Client: The target is a ubiquitin-like domain-containing protein from an unclassified Paenibacillus.

Target sequence: MQSAIITFIINSGQTETVQDLEISLGITLKQLLVLLQTAYLLPEQHQFKCEFSATGEEWNSLEDGEMLSNVIFGDGSLIRIILI

Starting antibody Fv: VH: QVQLVQSGSELKKPGASVRISCKASGYTFTDGHINWVRQAPGQGLEWMGWIYAKVGKPTYAQAFTGRFVFSLDTSVNTAYLQINSLEAGDTAVYYCARFEIGNLGTLDYWGQGTLVTVSS VL: QSALTQPPSASGSPGQSVTISCTGTSSDVEDFNLLSWYQQHPGSAPKLIIYEVSERPSGVPDRFSGSKSGNTASLTVSGLQAEDEADYYCSSLTLNGKLVFGGGTKLTVL

Predicted starting complex, target first:
């Protein structure tokens, strides 16, 4: 099972936090959001808009059921999470 | 070498309280969750909840939202389970076990267990 | 009741293979890609033997294997040995951010 260091950009409208974490790529976005909530990086019972980027220049939607291994292939990818 | 060492067995009367300790070593204590798992005699494993060592905030399973209190002392890398108003049904082995945030609910290391016996 | 369901017992003879199932019965445990298996001998703490459905920690013999199909995960013990007689539990992190254990399966080696 492959893992990668992913940069998370978490935007609450008031603040933006940036956090690097090593994450197993064998999980879905839905499962990743649960993981981040257990670490208190995301609030519970909130709506999120999620996007990914390999370089930080182009961003694409990331859906709840998407396996991270389908879109992330190594260290340095970014996932942007916007609380809505 | 990750190690979780629990306090010794306890014999208590109904109505008393007990506090079980779980001392962690061999990893960065604040990187993980300490879980508590109950096993009544002859029964299966029952997840009670966890406490995330970085922030000290507990999460309890529904059945354990009353008399059970999780806490920490990060200065000695120790998690605690306190059980108040003990009942005969609290007789069980209590385990601590950890997972790290990157290992999504995988309990890779367990304490040896602490037997609590509640009898009148 | 949104539990993982396991058969209460399983048995096999030395050298045979035995499969223990773990079935999710709730939407809270869908996407069975983060399921773990634990082995527990009498008087001992549980020991992780499979994580992420099919991965073995260091030191676990390769005769233990895991798989899934749909909402059912399976633990297979091949080349059954007397020391494999133990209780086996599956576990998963739910979408509510809480863990759940299956009810356990007592494996008897005949």
């Amino acid at each position: 099972m492959q893992s990668a260091i992913i940069t998370f950009i978490i935007n609450s409208g008031q603040t933006e936090t940036v956090q690097d974490l090593e994450i197993s790529l064998g999980i879905t976005l839905k499962q990743l959001l649960v993981l981040l909530q257990t670490a208190y990086l995301l609030p519970e019972q909130h709506q999120f808009k999620c996007e990914f980027s390999a370089t930080g220049e182009e961003w694409n939607s990331l859906e709840d059921g998407e396996m991270l291994s389908n879109v992330i292939f190594g260290d340095g990818s970014l996932i942007r999470i916007i609380l809505i | 070498q990750v190690q979780l060492v629990q306090s010794g067995s306890e014999l208590k009367k109904p109505g008393a309280s007990v506090r079980i300790s779980c001392k962690a070593s061999g990893y960065t204590f604040t990187d993980g969750h300490i879980n508590w798992v109950r096993q009544a005699p002859g029964q299966g494993l029952e997840w009670m909840g966890w406490i995330y060592a970085k922030v000290g905030k507990p999460t309890y399973a529904q059945a354990f939202t009353g008399r059970f209190v999780f806490s920490l002392d990060t200065s000695v890398n120790t998690a605690y389970l306190q059980i108040n108003s003990l009942e005969a049904g609290d007789t069980a082995v209590y385990y601590c076990a950890r997972f790290e945030i990157g290992n999504l609910g995988t309990l890779d290391y367990w304490g040896q267990g602490t037997l609590v016996t509640v009898s009148s | 009741q949104s539990a993982l369901t396991q058969p209460p017992s399983a048995s096999g003879s030395p050298g045979q293979s035995v499969t223990i199932s773990c079935t999710g019965t709730s939407s809270d445990v869908e996407d069975f890609n983060l399921l773990s298996w634990y082995q527990q001998h009498p008087g001992s703490a549980p020991k992780l033997i499979i994580y992420e459905v099919s991965e073995r920690p260091s030191g676990v013999p390769d005769r233990f294997s895991g798989s899934k199909s749909g909402n059912t995960a399976s633990l297979t013990v091949s080349g059954l040995q007397a020391e494999d007689e133990a209780d086996y539990y599956c576990s998963s992190l739910t979408l509510n951010g809480k863990l759940v254990f299956g009810g356990g399966t007592k494996l008897t080696v005949l």

Consultant: Every structure and binding outcome here is a computed prediction, not a measurement.

Client: Numbering each chain sequentially, what does VL N33D do in the first trial?

Consultant: The modelled interaction gets weaker. In CDR-L1, N33 hydrogen-bonds to the target's G26 backbone and Q31. Aspartate adds charge and cannot donate hydrogen bonds, which may be the problem, though the variant has no reliable pose.

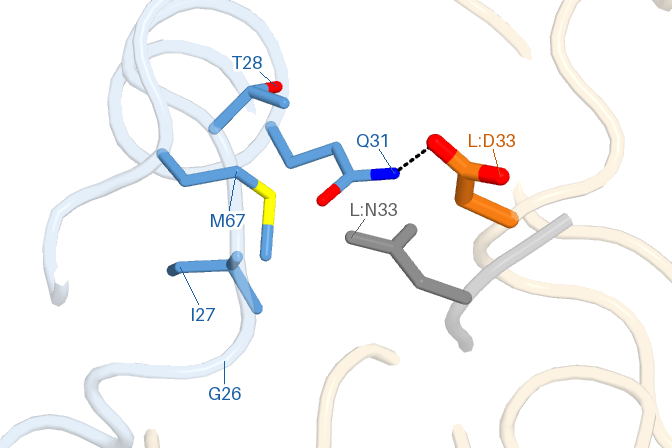
VL N33D near target G26 and Q31, with old side chains gray, new ones orange and target residues blue. In every panel, a dashed line is a polar contact in that particular model; the text goes by what most predictions agree on, which may be fewer bonds.

Client: What about VL E30D with VL L95Y?

Consultant: The pair is predicted to be neutral. D30 only grazes target Q31. In CDR-L3, tyrosine keeps leucine's contact with target K30 and also reaches V34, without evident benefit.

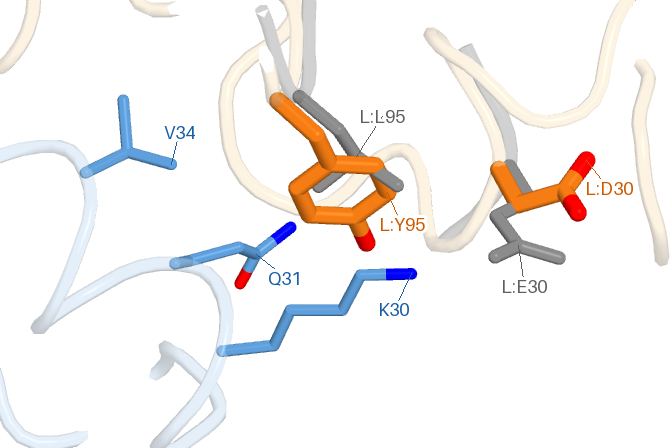
VL E30D and L95Y beside target K30, Q31 and V34.

Client: And VH K57W with VL L95D?

Consultant: Predicted binding is essentially unchanged. W57 lies against target Y40, as lysine does, and adds a hydrogen bond through the backbone. D95 forms a salt bridge with target K30. Exposed polar contacts may barely repay the cost of displacing water.

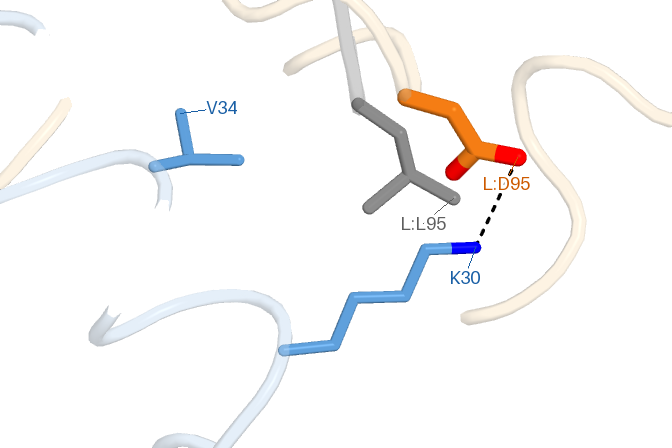
VL L95D beside target K30 and V34.

Client: How do VL N33Q and VL L34Q fare together?

Consultant: They underperform in silico. Glutamine may be too long for N33's hydrogen bonds and too polar to replace L34 against target I27 and Q31. Without a dependable pose, both ideas remain inferences.

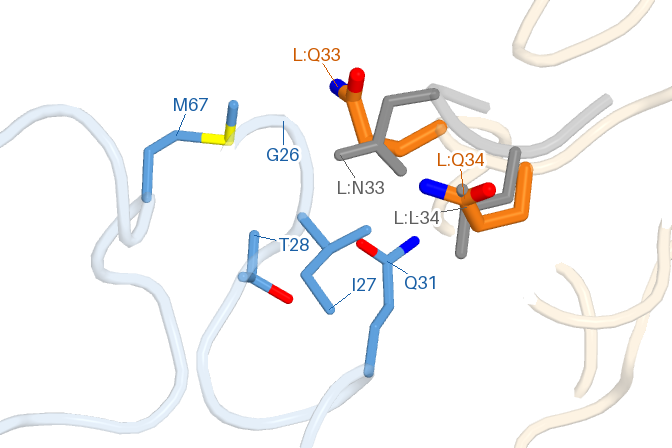
VL N33Q and L34Q near target G26, I27 and Q31.

Client: What happens with VH Y52W and VH T59S in CDR-H2?

Consultant: This is expected to be a weaker binder. Y52 rests on target A39 and Y40, while T59 just brushes Y40. Tryptophan could be too bulky, but the new pose is uncertain and the edits are not separated.

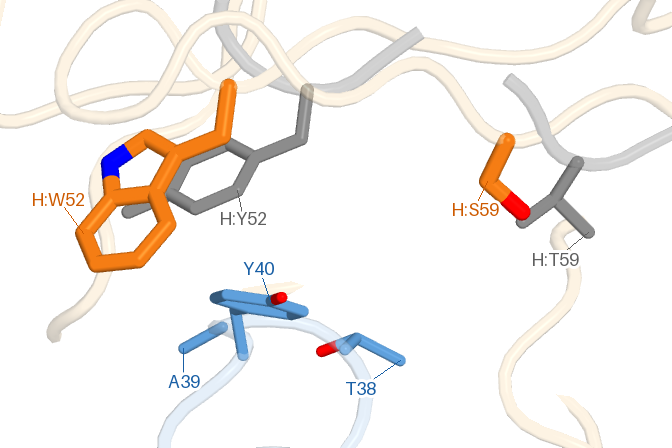
VH Y52W and T59S near target T38, A39 and Y40.

Client: And VL L93M with VL G97I?

Consultant: The combination is predicted to be deleterious. L93 sits against V34 on the target's helix, and G97 skims V34 and T38. A flexible methionine or a branched replacement for glycine could disturb that fit, but no trustworthy pose emerges.

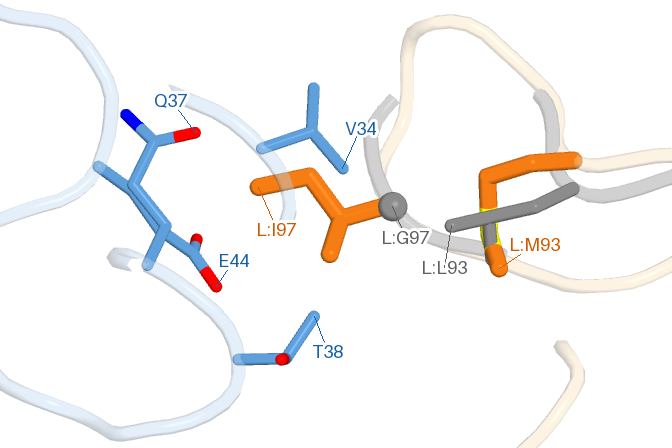
VL L93M and G97I near target V34 and T38.

Client: Suppose VH K57W comes with VL L34P?

Consultant: Modelled binding weakens, and the pose is unresolved. The original residues touch target Y40 and I27/Q31, respectively. Since K57W appears earlier in a neutral pair, suspicion falls on proline, which could distort CDR-L1.

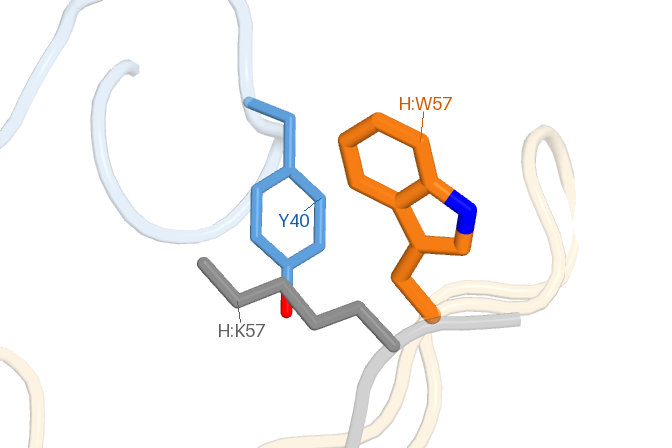
VH K57W beside target Y40.

Client: What does VH G102L do in CDR-H3?

Consultant: The modelled interaction gets stronger. Glycine hardly reaches target E22, whereas leucine settles against L21 on a target strand. VL L34 also gains contact with target L35. Covering hydrophobic surface probably explains the gain, and this becomes the working design.

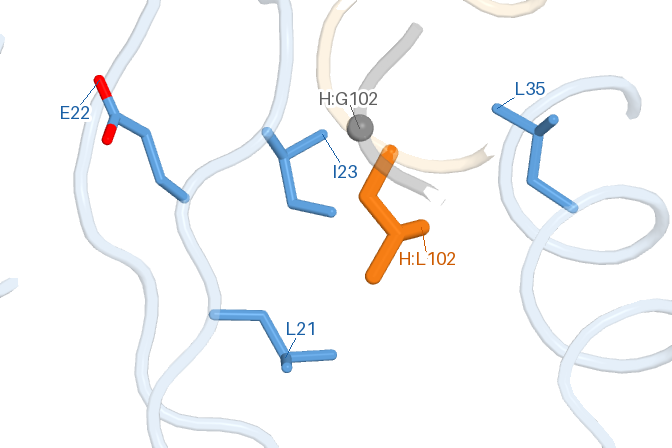
VH G102L near target L21, E22, I23 and L35.

Client: From there, what about VL L93D?

Consultant: It is expected to be a much weaker binder. L93 now contacts target V34 and L35. No credible pose is found with aspartate, but a charge against those nonpolar residues is probably costly.

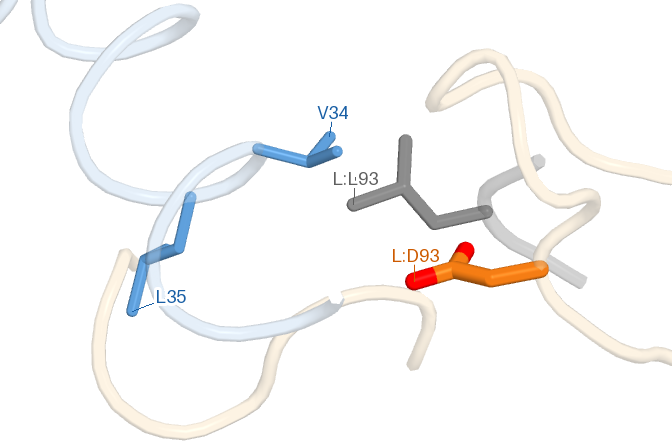
VL L93D near target V34 and L35.

Client: And VH H33Y with VH L104G?

Consultant: Together they outperform in silico and enter the working design. In CDR-H1, tyrosine keeps histidine's hydrogen bond to the target T38 backbone, adds one to the A39 backbone and leans on T38. Glycine replaces a leucine that by now lacks stable contact. Target L35 meets VH L102 in place of VH I101 and VL L34. Either edit could be responsible.

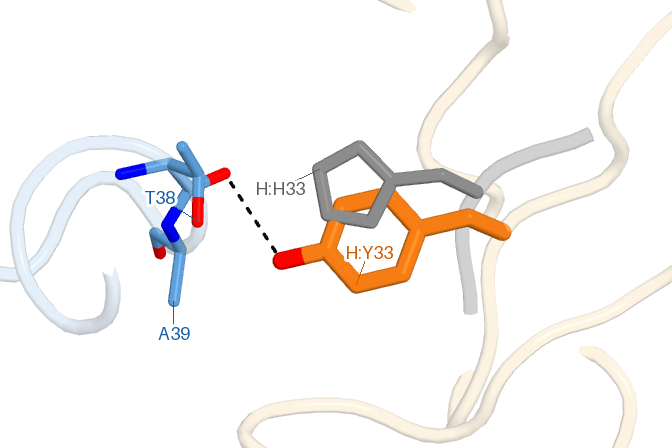
VH H33Y beside target T38 and A39.

Client: How does VL F32L fare?

Consultant: It is predicted to be beneficial and is carried forward. Neither side chain consistently touches the target, so contacts don't explain this. An effect on the shape of CDR-L1 is possible.

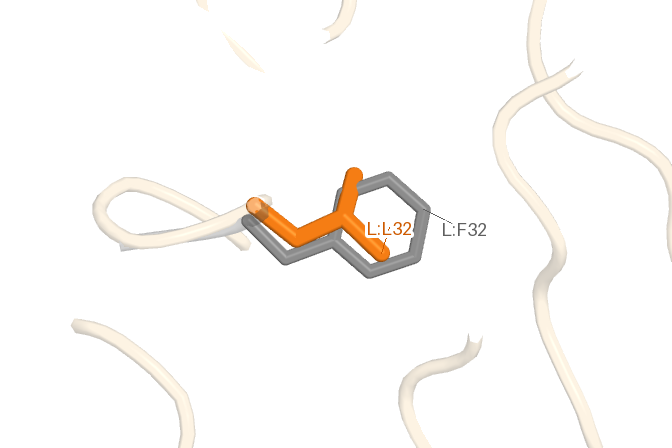
VL F32L, with no target residue close enough to draw.

Client: What about VH V55I with VH I101P?

Consultant: The modelled interaction gets far weaker. I55 stays on target Y40, and P101 touches T38 as well as A39. Neighbouring contacts rearrange, however: VH Y33 loses its hydrogen bond to target A39, VH Y52 leaves A39, and VH K57 trades target Y40 for a salt bridge with E44. Proline may be reshaping CDR-H3.

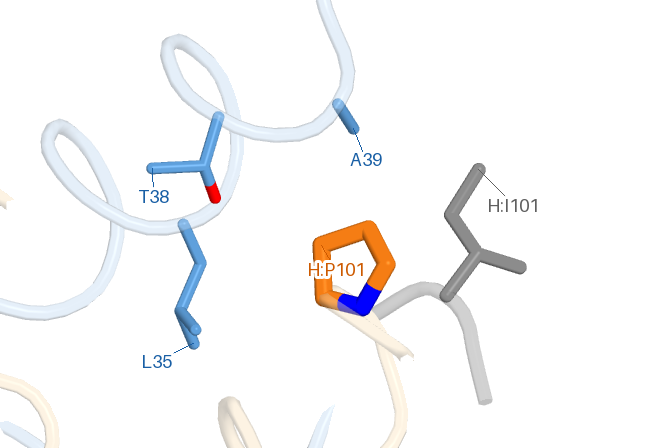
VH I101P near target L35, T38 and A39.

Client: And VH Y52R alone?

Consultant: It underperforms badly in silico. Arginine keeps target Y40 but loses A39. VH V55, VH L102 and VL L34 also let go of target Y40, L35 and I27, respectively. Tyrosine's flat ring seems to support the wider fit.

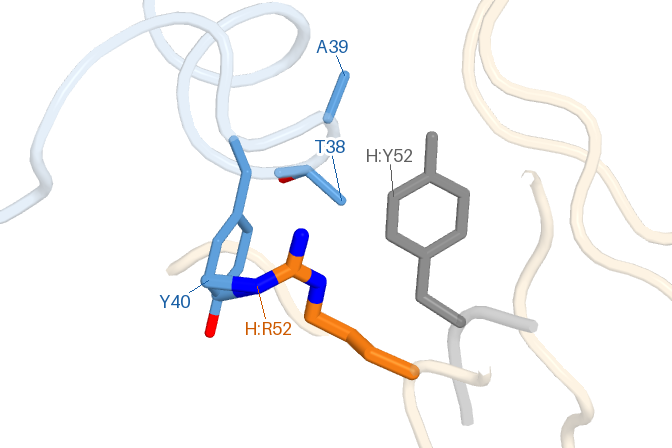
VH Y52R beside target T38, A39 and Y40.

Client: What follows from VL N33S with VL G97M?

Consultant: Predicted binding falls sharply. Serine retains target I27 but loses G26 and the hydrogen bond to Q31, perhaps because it is too short. M97 reaches target Q37 and E44, and VL D31 gains a hydrogen bond to target T28, while VH Y52 slips off target A39. The blame could lie with either edit.

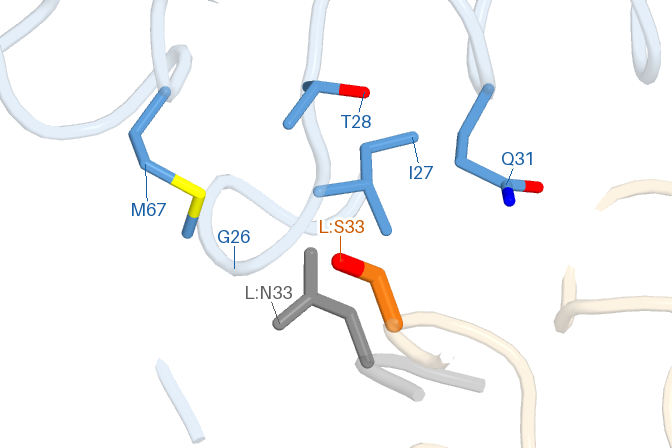
VL N33S near target G26, I27, T28 and Q31.

Client: Now VH V55I with VH F99A?

Consultant: This is expected to be a stronger binder, and both edits join the working design. Isoleucine keeps valine's contact with target Y40, and position 99 has no lasting target contact either way. VH Y33 loses packing against target T38, and VL L95 against Q31, so contacts don't account for the gain. The result does suggest that I101P caused the earlier drop.

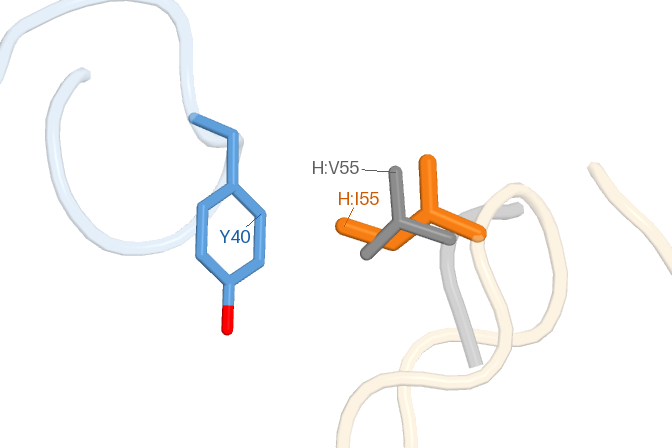
VH V55I beside target Y40.

Client: What does VH N103R do?

Consultant: It makes little difference in silico. Arginine forms a salt bridge with target E22, where asparagine has no regular partner. VH L102 gains target I23, but VH I101 loses A39, so the changes may cancel. N103 stays.

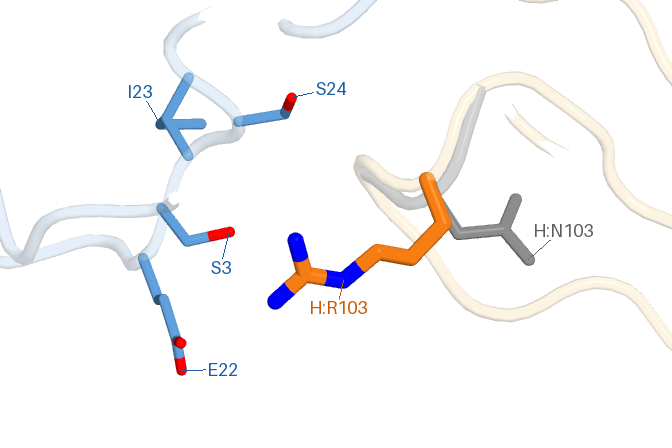
VH N103R near target E22, I23 and S24.

Client: And VL L99I?

Consultant: The edit is predicted to be neutral and is not kept. Neither isomer makes sustained contact with the target.

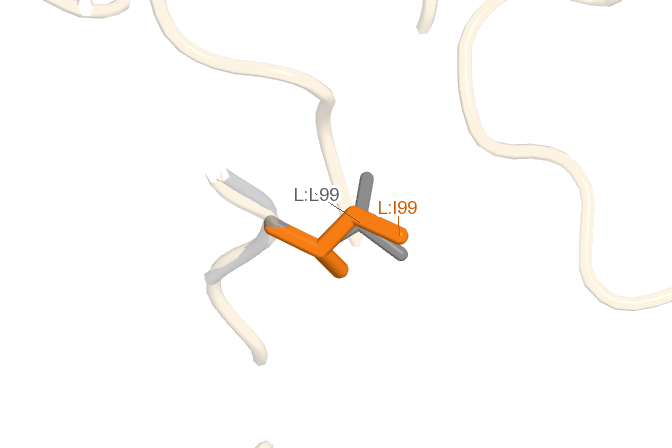
VL L99I, with no target residue near enough to show.

Client: What about VL E55K with VL N96S?

Consultant: The modelled interaction holds about level, so the working design stands. In CDR-L2, either charge at 55 touches target M1, suggesting that charge matters little there. Position 96 stays off the interface, and VH L102 loses target L36.

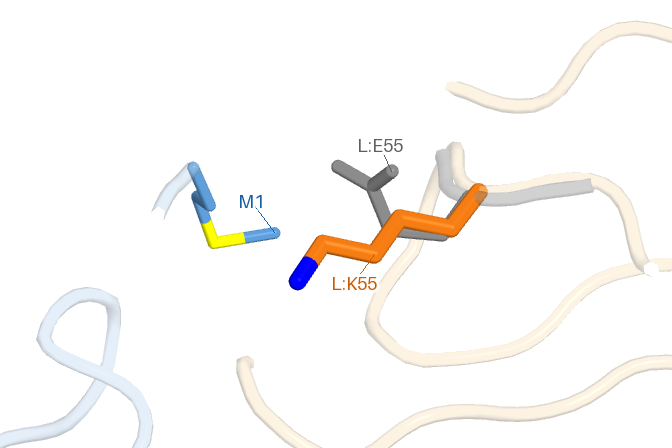
VL E55K beside target M1.

Client: Which design is best overall?

Consultant: The one with VH H33Y, V55I, F99A, G102L and L104G, plus VL F32L. It is predicted to bind far more strongly than the start, with a confidently modelled interface.

Final sequence: VH: QVQLVQSGSELKKPGASVRISCKASGYTFTDGYINWVRQAPGQGLEWMGWIYAKIGKPTYAQAFTGRFVFSLDTSVNTAYLQINSLEAGDTAVYYCARAEILNGGTLDYWGQGTLVTVSS VL: QSALTQPPSASGSPGQSVTISCTGTSSDVEDLNLLSWYQQHPGSAPKLIIYEVSERPSGVPDRFSGSKSGNTASLTVSGLQAEDEADYYCSSLTLNGKLVFGGGTKLTVL

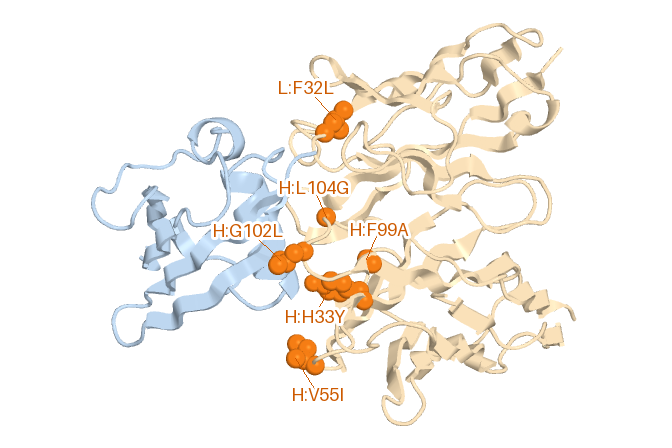
The final complex, with the target pale blue, the binder pale orange and changed side chains as orange spheres.

Client: What does this target want from a binder?

Consultant: The predictions favor nonpolar cover for its helix and adjoining strand: VH L102 on target L21, L35 and L36, VH I101 on A39, and VL L93 on V34. Around target T38 to Y40, they favor aromatics at VH W50, Y52 and Y33, the last hydrogen-bonding to the T38 backbone, with aliphatic VH I55 against Y40. On the other side, they favor the small amide of VL N33, hydrogen-bonded to target Q31, and hydrophobic VL L34 on I27.

They disfavor aspartate at VL 33 or 93 and arginine at VH 52. Proline at VL 34 or VH 101 and bulk at VL 97 also look risky, though these appear only in paired edits. Added salt bridges to target K30 or E22 bring no predicted gain.